Reading the L25 site through a nanobody: what each change does at the interface

The residue to look at first is a tyrosine near the end of a target strand, the one with a histidine on either side. The target is 50S ribosomal protein L25 from Buchnera aphidicola, a protein that binds ribosomal RNA, and the binder is a nanobody. Both are numbered straight along the chains below, not by an antibody scheme.

Target: MLKIDVLEKNRSGTNFSRNLRIKSKLPAIIYGNKQKNISIILDHDFIFNIHLQDQFYKNNLILMLNTMKYFVKVQSIHYHVFKPKLLHVDFILVDK
Starting nanobody: QVQLQESGGGLVQAGGSLRLSCKASGITVSTNLMTWYRQAPGKERELVALITVGGGTRTVDSVKGRFTISRDNVQNTVYLEMNNLKPEDTAVYYCNALRPRGVDRYWGQGTQVTVSS

Predicted complex (target, then binder):
Amino acid sequence: MLKIDVLEKNRSGTNFSRNLRIKSKLPAIIYGNKQKNISIILDHDFIFNIHLQDQFYKNNLILMLNTMKYFVKVQSIHYHVFKPKLLHVDFILVDK
Amino acid sequence: QVQLQESGGGLVQAGGSLRLSCKASGITVSTNLMTWYRQAPGKERELVALITVGGGTRTVDSVKGRFTISRDNVQNTVYLEMNNLKPEDTAVYYCNALRPRGVDRYWGQGTQVTVSS
């Protein structure tokens, strides 16, 4: 099961992720939280490489946000029309 | 029903060239992310090249300068032009379509490429 380190979108700076280097930001949302969706930031180049693997879509994923673990499935991705680049990813919470 | 049909594989001498074709039906190649993958015996399937809806391309370093992805929107076909082939290019080559929004992915059956020394 893939584990993916992520950042919370609405926090300023990168102090939360000193051990997480993000060169290019990819916004994403985790749906299925009873109270509200969770806006996160992914490393674009990391996700671009792994999203080409079948297991990215077929298997559950673990998103690591600080000390929190979210068990998710990819619900949709949104690709740039012209560049080989991802624009957005939607995840849906699943039970572990 | 979506179908991707690869063709153009075969046996070729090292240094030779092949052109693979991926004919699509049930989807339009110009509105999907189209990708070539390959899988050698005993290895994981690996990316070779992709072309975006708008025509942007990417190839992996191991085939850069030797392989070119392109498409013909009228024929609804994606191509992989392979030049200066090497024995390490021997694999089954697969065509893949991914909708630019969503999670729908489609695979072809594959076409064998064998490069002899």

That tyrosine is Y79. In the starting design, binder L33 packs on it and binder P100 pairs with it backbone to backbone. On one side of it the strand runs back through H78, I77, S76 and V74, all met by CDR3. On the other side lies the loop V81 to P84, met by CDR2. Helix residues F48, L52, D54 and Y57 complete the site, with D54 its acidic spot.

Structures and outcomes alike are computed, not measured: every call on binding is a prediction drawn from how a modeled interface scores. Each trial is compared with the working design, meaning the best so far.

1. Trial 1 is L50->I + T52->E, both in CDR2. L50 packs on target F48 and P84. T52 packs on F82 and P84, and its side chain hydrogen-bonds to the backbone of V81 and F82. On the matter of L50->I + T52->E, predicted binding suffers, so the working design stays as it was. The new contacts can't be read with confidence. A likely factor is that glutamate puts a negative charge against F82 and P84, which offer it nothing in return.

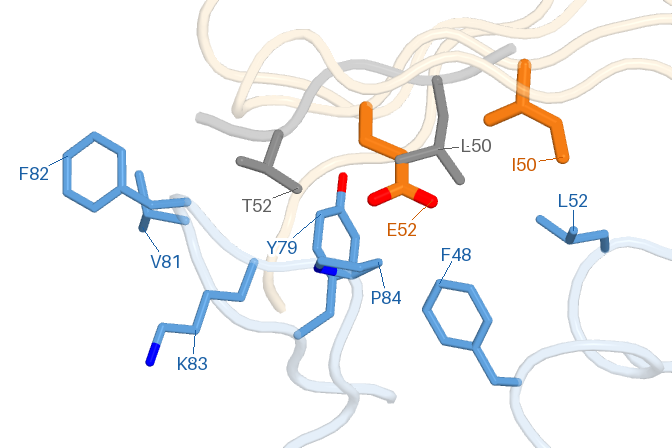
Binder changes T52->E and L50->I near target F48, V81, F82 and P84, with the old side chains in gray, the new ones in orange and the target's residues in blue. In every panel, a dashed line is a polar contact in that particular model; only those that persist from model to model count as bonds in the text.

2. Trial 2 is L33->R in CDR1 with L98->M + V103->I in CDR3. L33 packs on Y79, L98 on I77, and V103 on Y57, V74 and S76. If L33->R + L98->M + V103->I were made, binding to the target would probably be improved, and all three carry forward. R33 still packs on Y79 and adds a hydrogen bond to H51. M98 moves to Y57, while I103 keeps Y57 and S76. R105 loses its bond to the L52 backbone and W107 its bond to D54. The gain plausibly owes something to R33, since leucine has no polar group to offer H51.

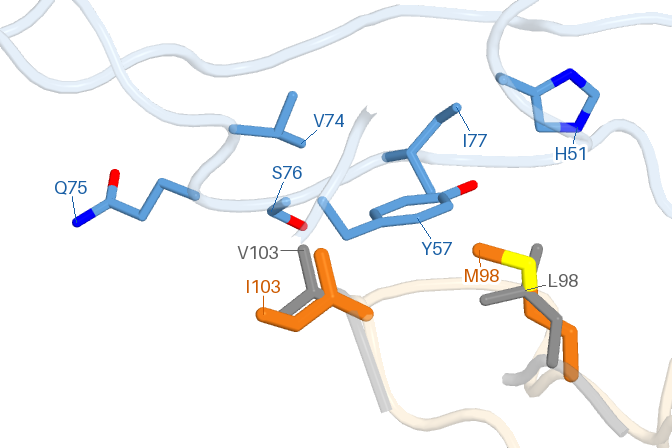
Binder changes V103->I and L98->M beside target Y57, V74, S76 and I77.

3. Trial 3 is G56->R in CDR2 + G102->N in CDR3. Both glycines work through their backbones, G56 pairing with F82 and G102 with I77. If G56->R + G102->N is engineered in, the target is predicted to find the nanobody a looser partner, and neither change is kept. The modeled contacts are too uncertain to describe. One possible reason is that asparagine adds bulk where G102 sits close against the strand.

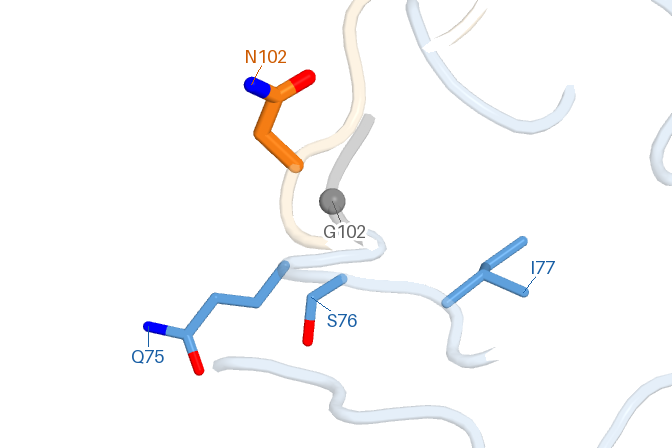
Binder change G102->N beside target Q75, S76 and I77.

4. Trial 4 is I103->N + R105->V, both in CDR3. I103 packs on Y57 and S76. R105 also packs on Y57 and forms a salt bridge with D54. I103->N + R105->V versus the working design: predicted to be far weaker, so both are dropped. No trustworthy contacts emerge for either new residue. Valine carries no charge, so it can't replace the salt bridge to D54, which probably accounts for part of the loss.

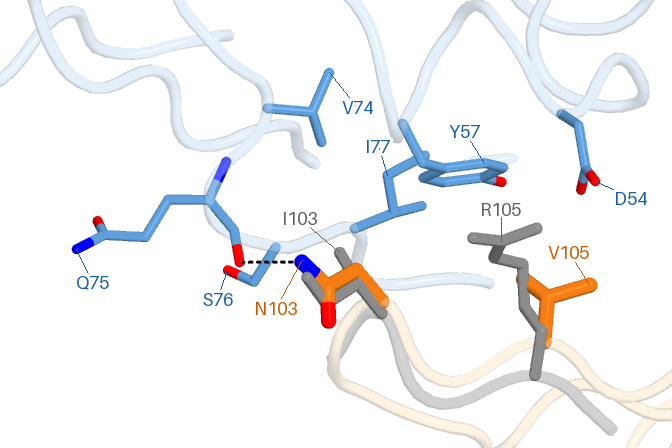
Binder changes I103->N and R105->V beside target D54, Y57 and S76.

5. Trial 5 is L50->M in CDR2 + R99->P in CDR3. L50 packs on F48 and P84, while R99 has no steady contact with the target. On the matter of L50->M + R99->P, predicted binding improves, and both carry forward. M50 holds the same two neighbors and P99 only grazes Y79. Nearby, T52 now packs on K83 and P100 on Y79. These modest shifts don't fully explain the gain, and the two changes can't be told apart.

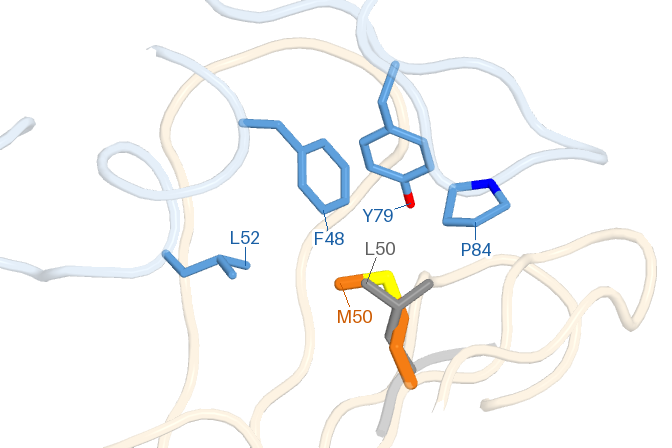
Binder change L50->M beside target F48, L52 and P84.

6. Trial 6 is V53->T in CDR2 with P100->R + I103->L in CDR3. V53 packs on V81 and pairs with its backbone. P100 pairs with the Y79 backbone and packs on Y79 and V81, and I103 packs on Y57 and S76. If V53->T + P100->R + I103->L were made, binding would probably be badly compromised, and the working design stands. The new contacts are unclear. Arginine is long and charged where a compact proline lay against Y79 and V81, which may be part of the problem.

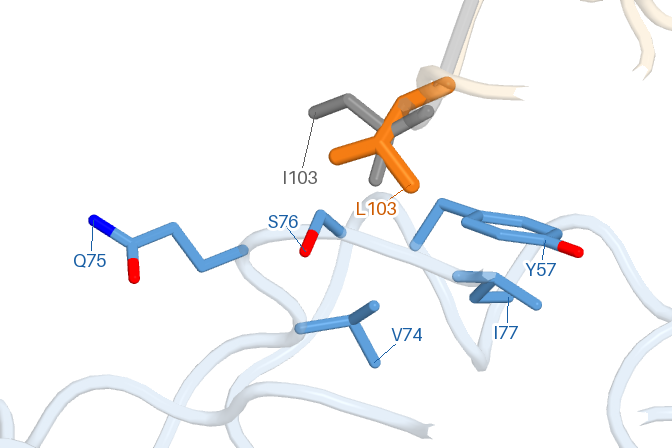
Binder change I103->L beside target Y57, V74, S76 and I77.

7. Trial 7 is P100->W + I103->A, at two CDR3 positions whose contacts are the same as in trial 6. If P100->W + I103->A is engineered in, the target is predicted to find the nanobody a far looser partner, so neither is kept. Again the model gives no dependable contacts. Alanine is much smaller than isoleucine and likely covers less of Y57, though the tryptophan could be equally to blame.

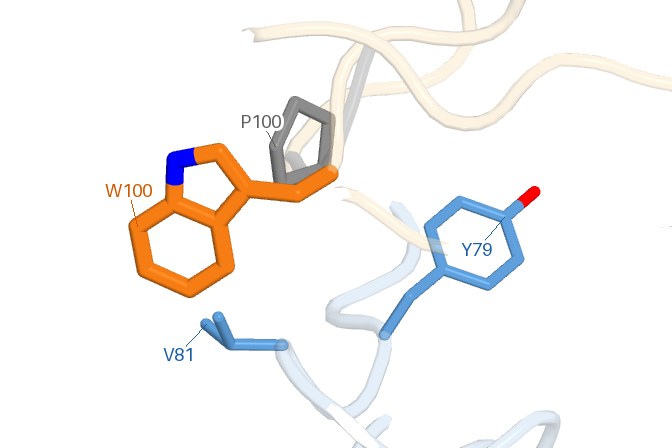
Binder change P100->W beside target Y79 and V81.

8. Trial 8 is N32->H in CDR1 + R58->L in CDR2. N32 makes only slight contact with Y79, and R58 packs on F48 and P84. N32->H + R58->L versus the working design: predicted to be stronger, and both carry forward. H32 still touches Y79 only lightly, and L58 keeps F48 and P84. A greasy leucine probably suits those two nonpolar neighbors better than a charged arginine, although the histidine's share is unknown.

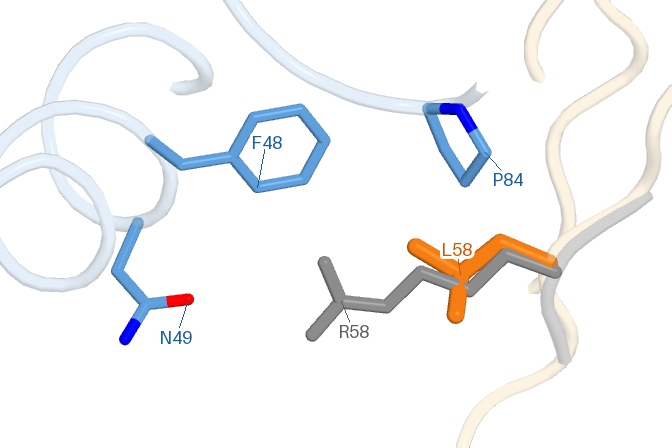
Binder change R58->L beside target F48, N49 and P84.

9. Trial 9 is M50->V + G54->E in CDR2 with P100->S in CDR3. M50 packs on F48, G54 pairs with the V81 backbone, and P100 pairs with Y79 while packing on Y79 and V81. On the matter of M50->V + G54->E + P100->S, predicted binding suffers heavily, and all three are dropped. The contacts that replace the old ones can't be trusted. Serine is small and polar, so it probably offers Y79 and V81 less to pack against.

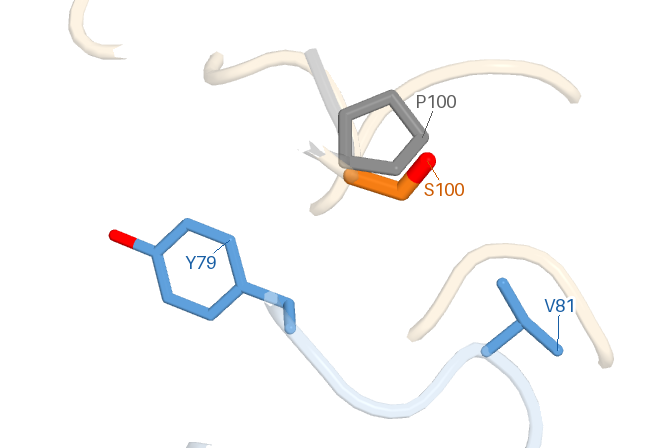
Binder change P100->S beside target Y79 and V81.

10. Trial 10 is M50->F in CDR2 + I103->Q in CDR3. M50 packs on F48, and I103 on Y57, V74 and S76. If M50->F + I103->Q were made, binding would probably be compromised, so the working design is unchanged. F50 actually packs on both F48 and P84, but Q103 packs only on Q75. T52 also shifts, trading its bond to the F82 backbone for one to H80 and losing K83 and P84. Glutamine's polarity likely suits Y57 and V74 poorly.

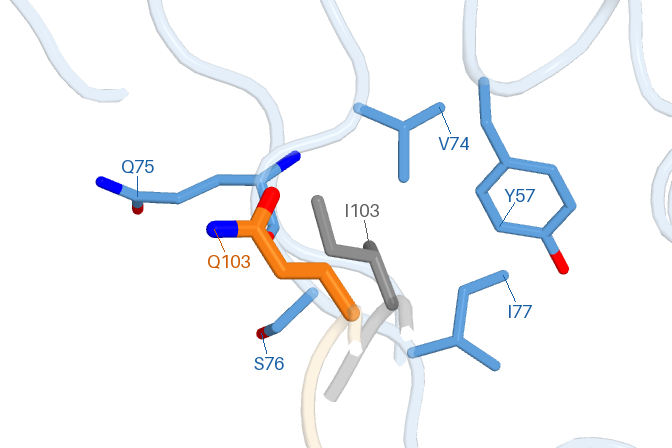
Binder change I103->Q beside target Y57, V74, Q75 and S76.

11. Trial 11 is R33->N in CDR1 + G102->A in CDR3. R33 hydrogen-bonds to H51, packs on H51 and Y79, and its backbone bonds to Y79. The backbone of G102 bonds to S76 and pairs with I77. If R33->N + G102->A is engineered in, the target is predicted to find the nanobody a far looser partner, and neither is kept. N33 packs only on Y79, and A102 keeps I77 but loses S76. V53 lets go of V81, and M98 loses its backbone bond to Y79, while G56 regains its pairing with F82. Asparagine is shorter than arginine, which may be why H51 is lost.

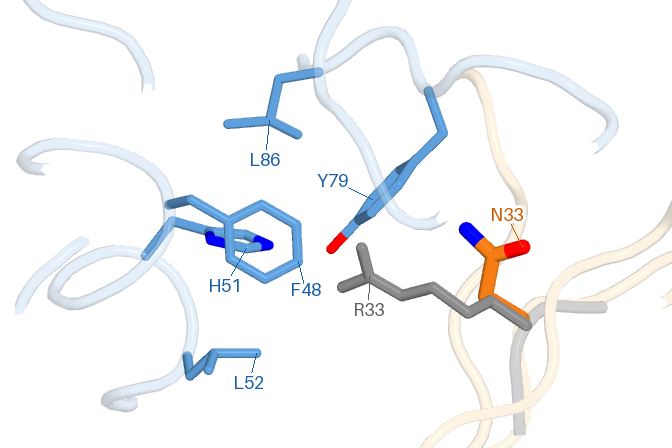
Binder change R33->N beside target H51, L52 and Y79.

12. Trial 12 is R33->L in CDR1 + L58->A in CDR2. R33 has the contacts just described, and L58 packs on F48 and P84. R33->L + L58->A versus the working design: predicted to be far weaker, so both are dropped. L33 packs on Y79 alone and A58 on P84 alone, though M50 picks up P84. V53 loses its backbone pairing with V81, and M98 loses I77 and its backbone bond to Y79. Leucine can't hydrogen-bond to H51 through its side chain, a probable part of the cost.

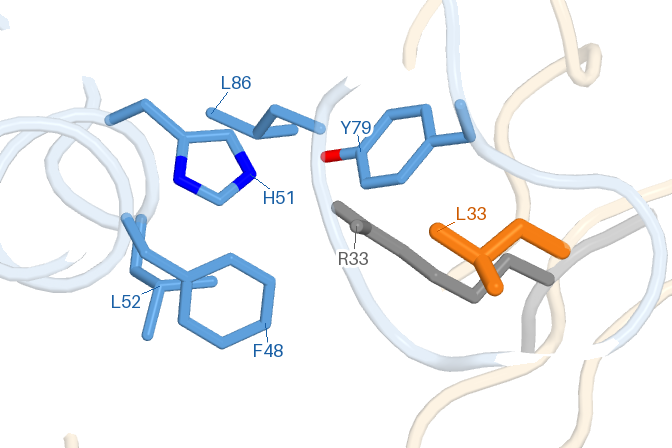
Binder change R33->L beside target F48, H51 and Y79.

13. Trial 13 is G54->N in CDR2 with P99->L + R101->S in CDR3. G54 pairs with the V81 backbone, the backbone of P99 bonds to Y79, and R101 packs on and hydrogen-bonds to H78. On the matter of G54->N + P99->L + R101->S, predicted binding suffers heavily, and the working design stays. The new contacts are not reliable. Serine is much shorter than arginine, so it probably covers less of H78.

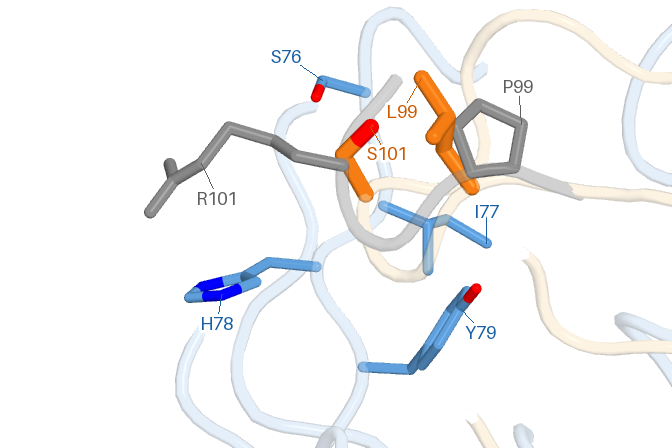
Binder changes R101->S and P99->L laid onto the earlier design's pose, beside target H78 and Y79.

14. Trial 14 is G56->K in CDR2 with P100->A + R101->G in CDR3. G56 only brushes F82, P100 pairs with and packs on Y79 and also packs on V81, and R101 holds H78. If G56->K + P100->A + R101->G were made, binding would probably be badly compromised, so none is kept. K56 lightly touches F82 and P84. A100 keeps its backbone bonding to Y79 but not the packing, and G101 has only slight contact with I77 and H78. G102 loses S76 and I103 loses V74. With no side chain, glycine leaves H78 largely uncovered, a likely contributor.

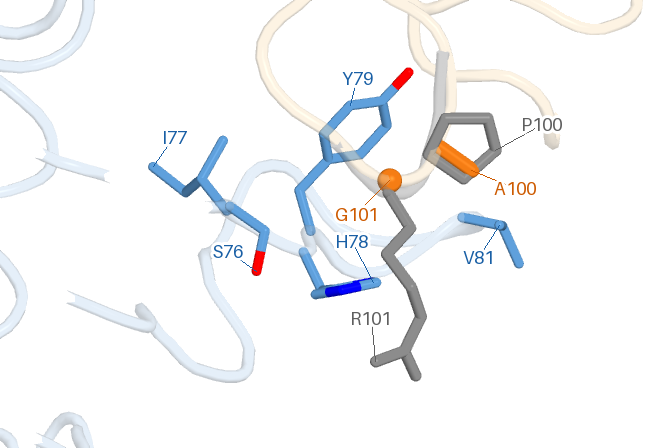
Binder changes P100->A and R101->G beside target H78, Y79 and V81.

15. Trial 15 is T52->Y + G56->K in CDR2 with R101->K in CDR3. T52 packs on F82, K83 and P84 and hydrogen-bonds to the backbone of V81 and F82. G56 and R101 are as in trial 14. If T52->Y + G56->K + R101->K is engineered in, the target is predicted to find the nanobody a tighter partner, and all three carry forward. Y52 packs on Y79, V81, K83 and P84 but gives up the backbone bonds. K56 packs on P84, and K101 packs on H78 without the hydrogen bond. L47 loses L52, M50 loses F48, and V53 loses its pairing with V81. The large aromatic ring of Y52 probably helps pay for those losses.

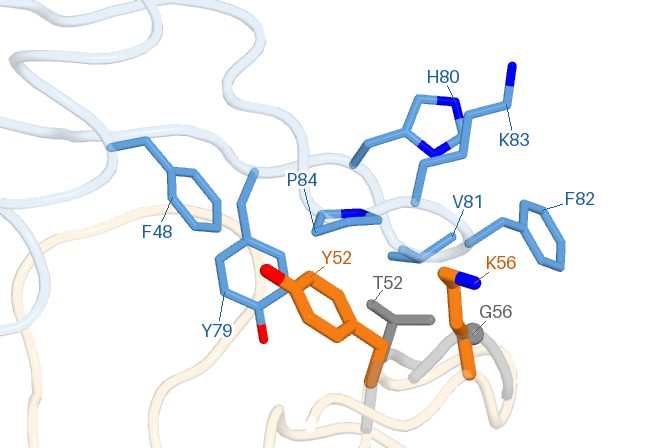
Binder changes T52->Y and G56->K beside target Y79, V81, K83 and P84.

16. Trial 16 is M50->L + Y52->T, both in CDR2. M50 now touches only L52, and lightly, while Y52 packs on Y79, V81, K83 and P84. M50->L + Y52->T versus the working design: predicted to be weaker, so neither is kept. L50 lightly touches F48, L52 and P84. T52 recovers its bonds to the V81 and F82 backbone and packs on F82, K83 and P84. R45 even gains a salt bridge with D54, V53 pairs with V81 again, and M98 packs on I77. Those gains would suggest the opposite result. Losing the tyrosine's aromatic contact with Y79 may matter, but the contacts don't settle it.

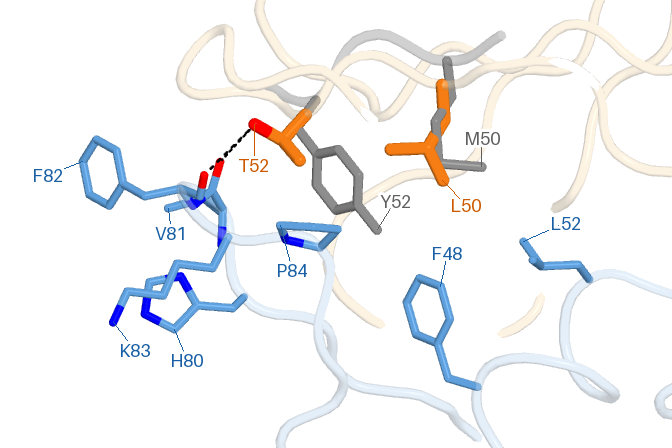
Binder changes Y52->T and M50->L beside target F48, L52, V81, F82 and P84.

The best design overall is therefore the one from trial 15, predicted to bind far better than the start. It carries N32->H, L33->R, L50->M, T52->Y, G56->K, R58->L, L98->M, R99->P, R101->K and V103->I.

Final nanobody: QVQLQESGGGLVQAGGSLRLSCKASGITVSTHRMTWYRQAPGKERELVAMIYVGGKTLTVDSVKGRFTISRDNVQNTVYLEMNNLKPEDTAVYYCNAMPPKGIDRYWGQGTQVTVSS

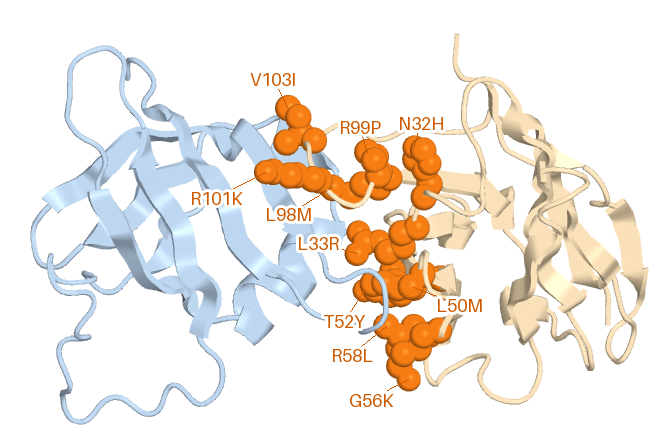
The whole final complex, with the target in pale blue, the binder in pale orange and the side chains that differ from the start as orange spheres.

What does this target want from a binder? The predictions favor an arginine at binder position 33, able to reach H51 while packing on Y79; asparagine and leucine both lose H51, though each came with another change. Position 100 favors proline against Y79 and V81, since arginine, tryptophan, serine and alanine all appear in losing sets. Position 103 favors isoleucine facing Y57, V74 and S76. Polar or smaller replacements fare badly in company, and so does leucine, so greasiness alone may not be enough.

At 52, a tyrosine across Y79 and the V81 to P84 loop is favored over threonine, while glutamate is best avoided. Position 58 favors leucine near F48 and P84. Position 101 seems to need a long, positively charged side chain over H78, with lysine accepted and serine or glycine in losing sets. R105 is worth keeping for its salt bridge with D54, though its one test was shared with a change at 103.

Leave G54 and G102 as glycines, because every set that replaces them is predicted to lose. G56 is more forgiving: lysine there appears in both a losing and a winning set. Position 50 is the least settled. Methionine is in the best design, but its partners shift from model to model, and no trial tests it alone.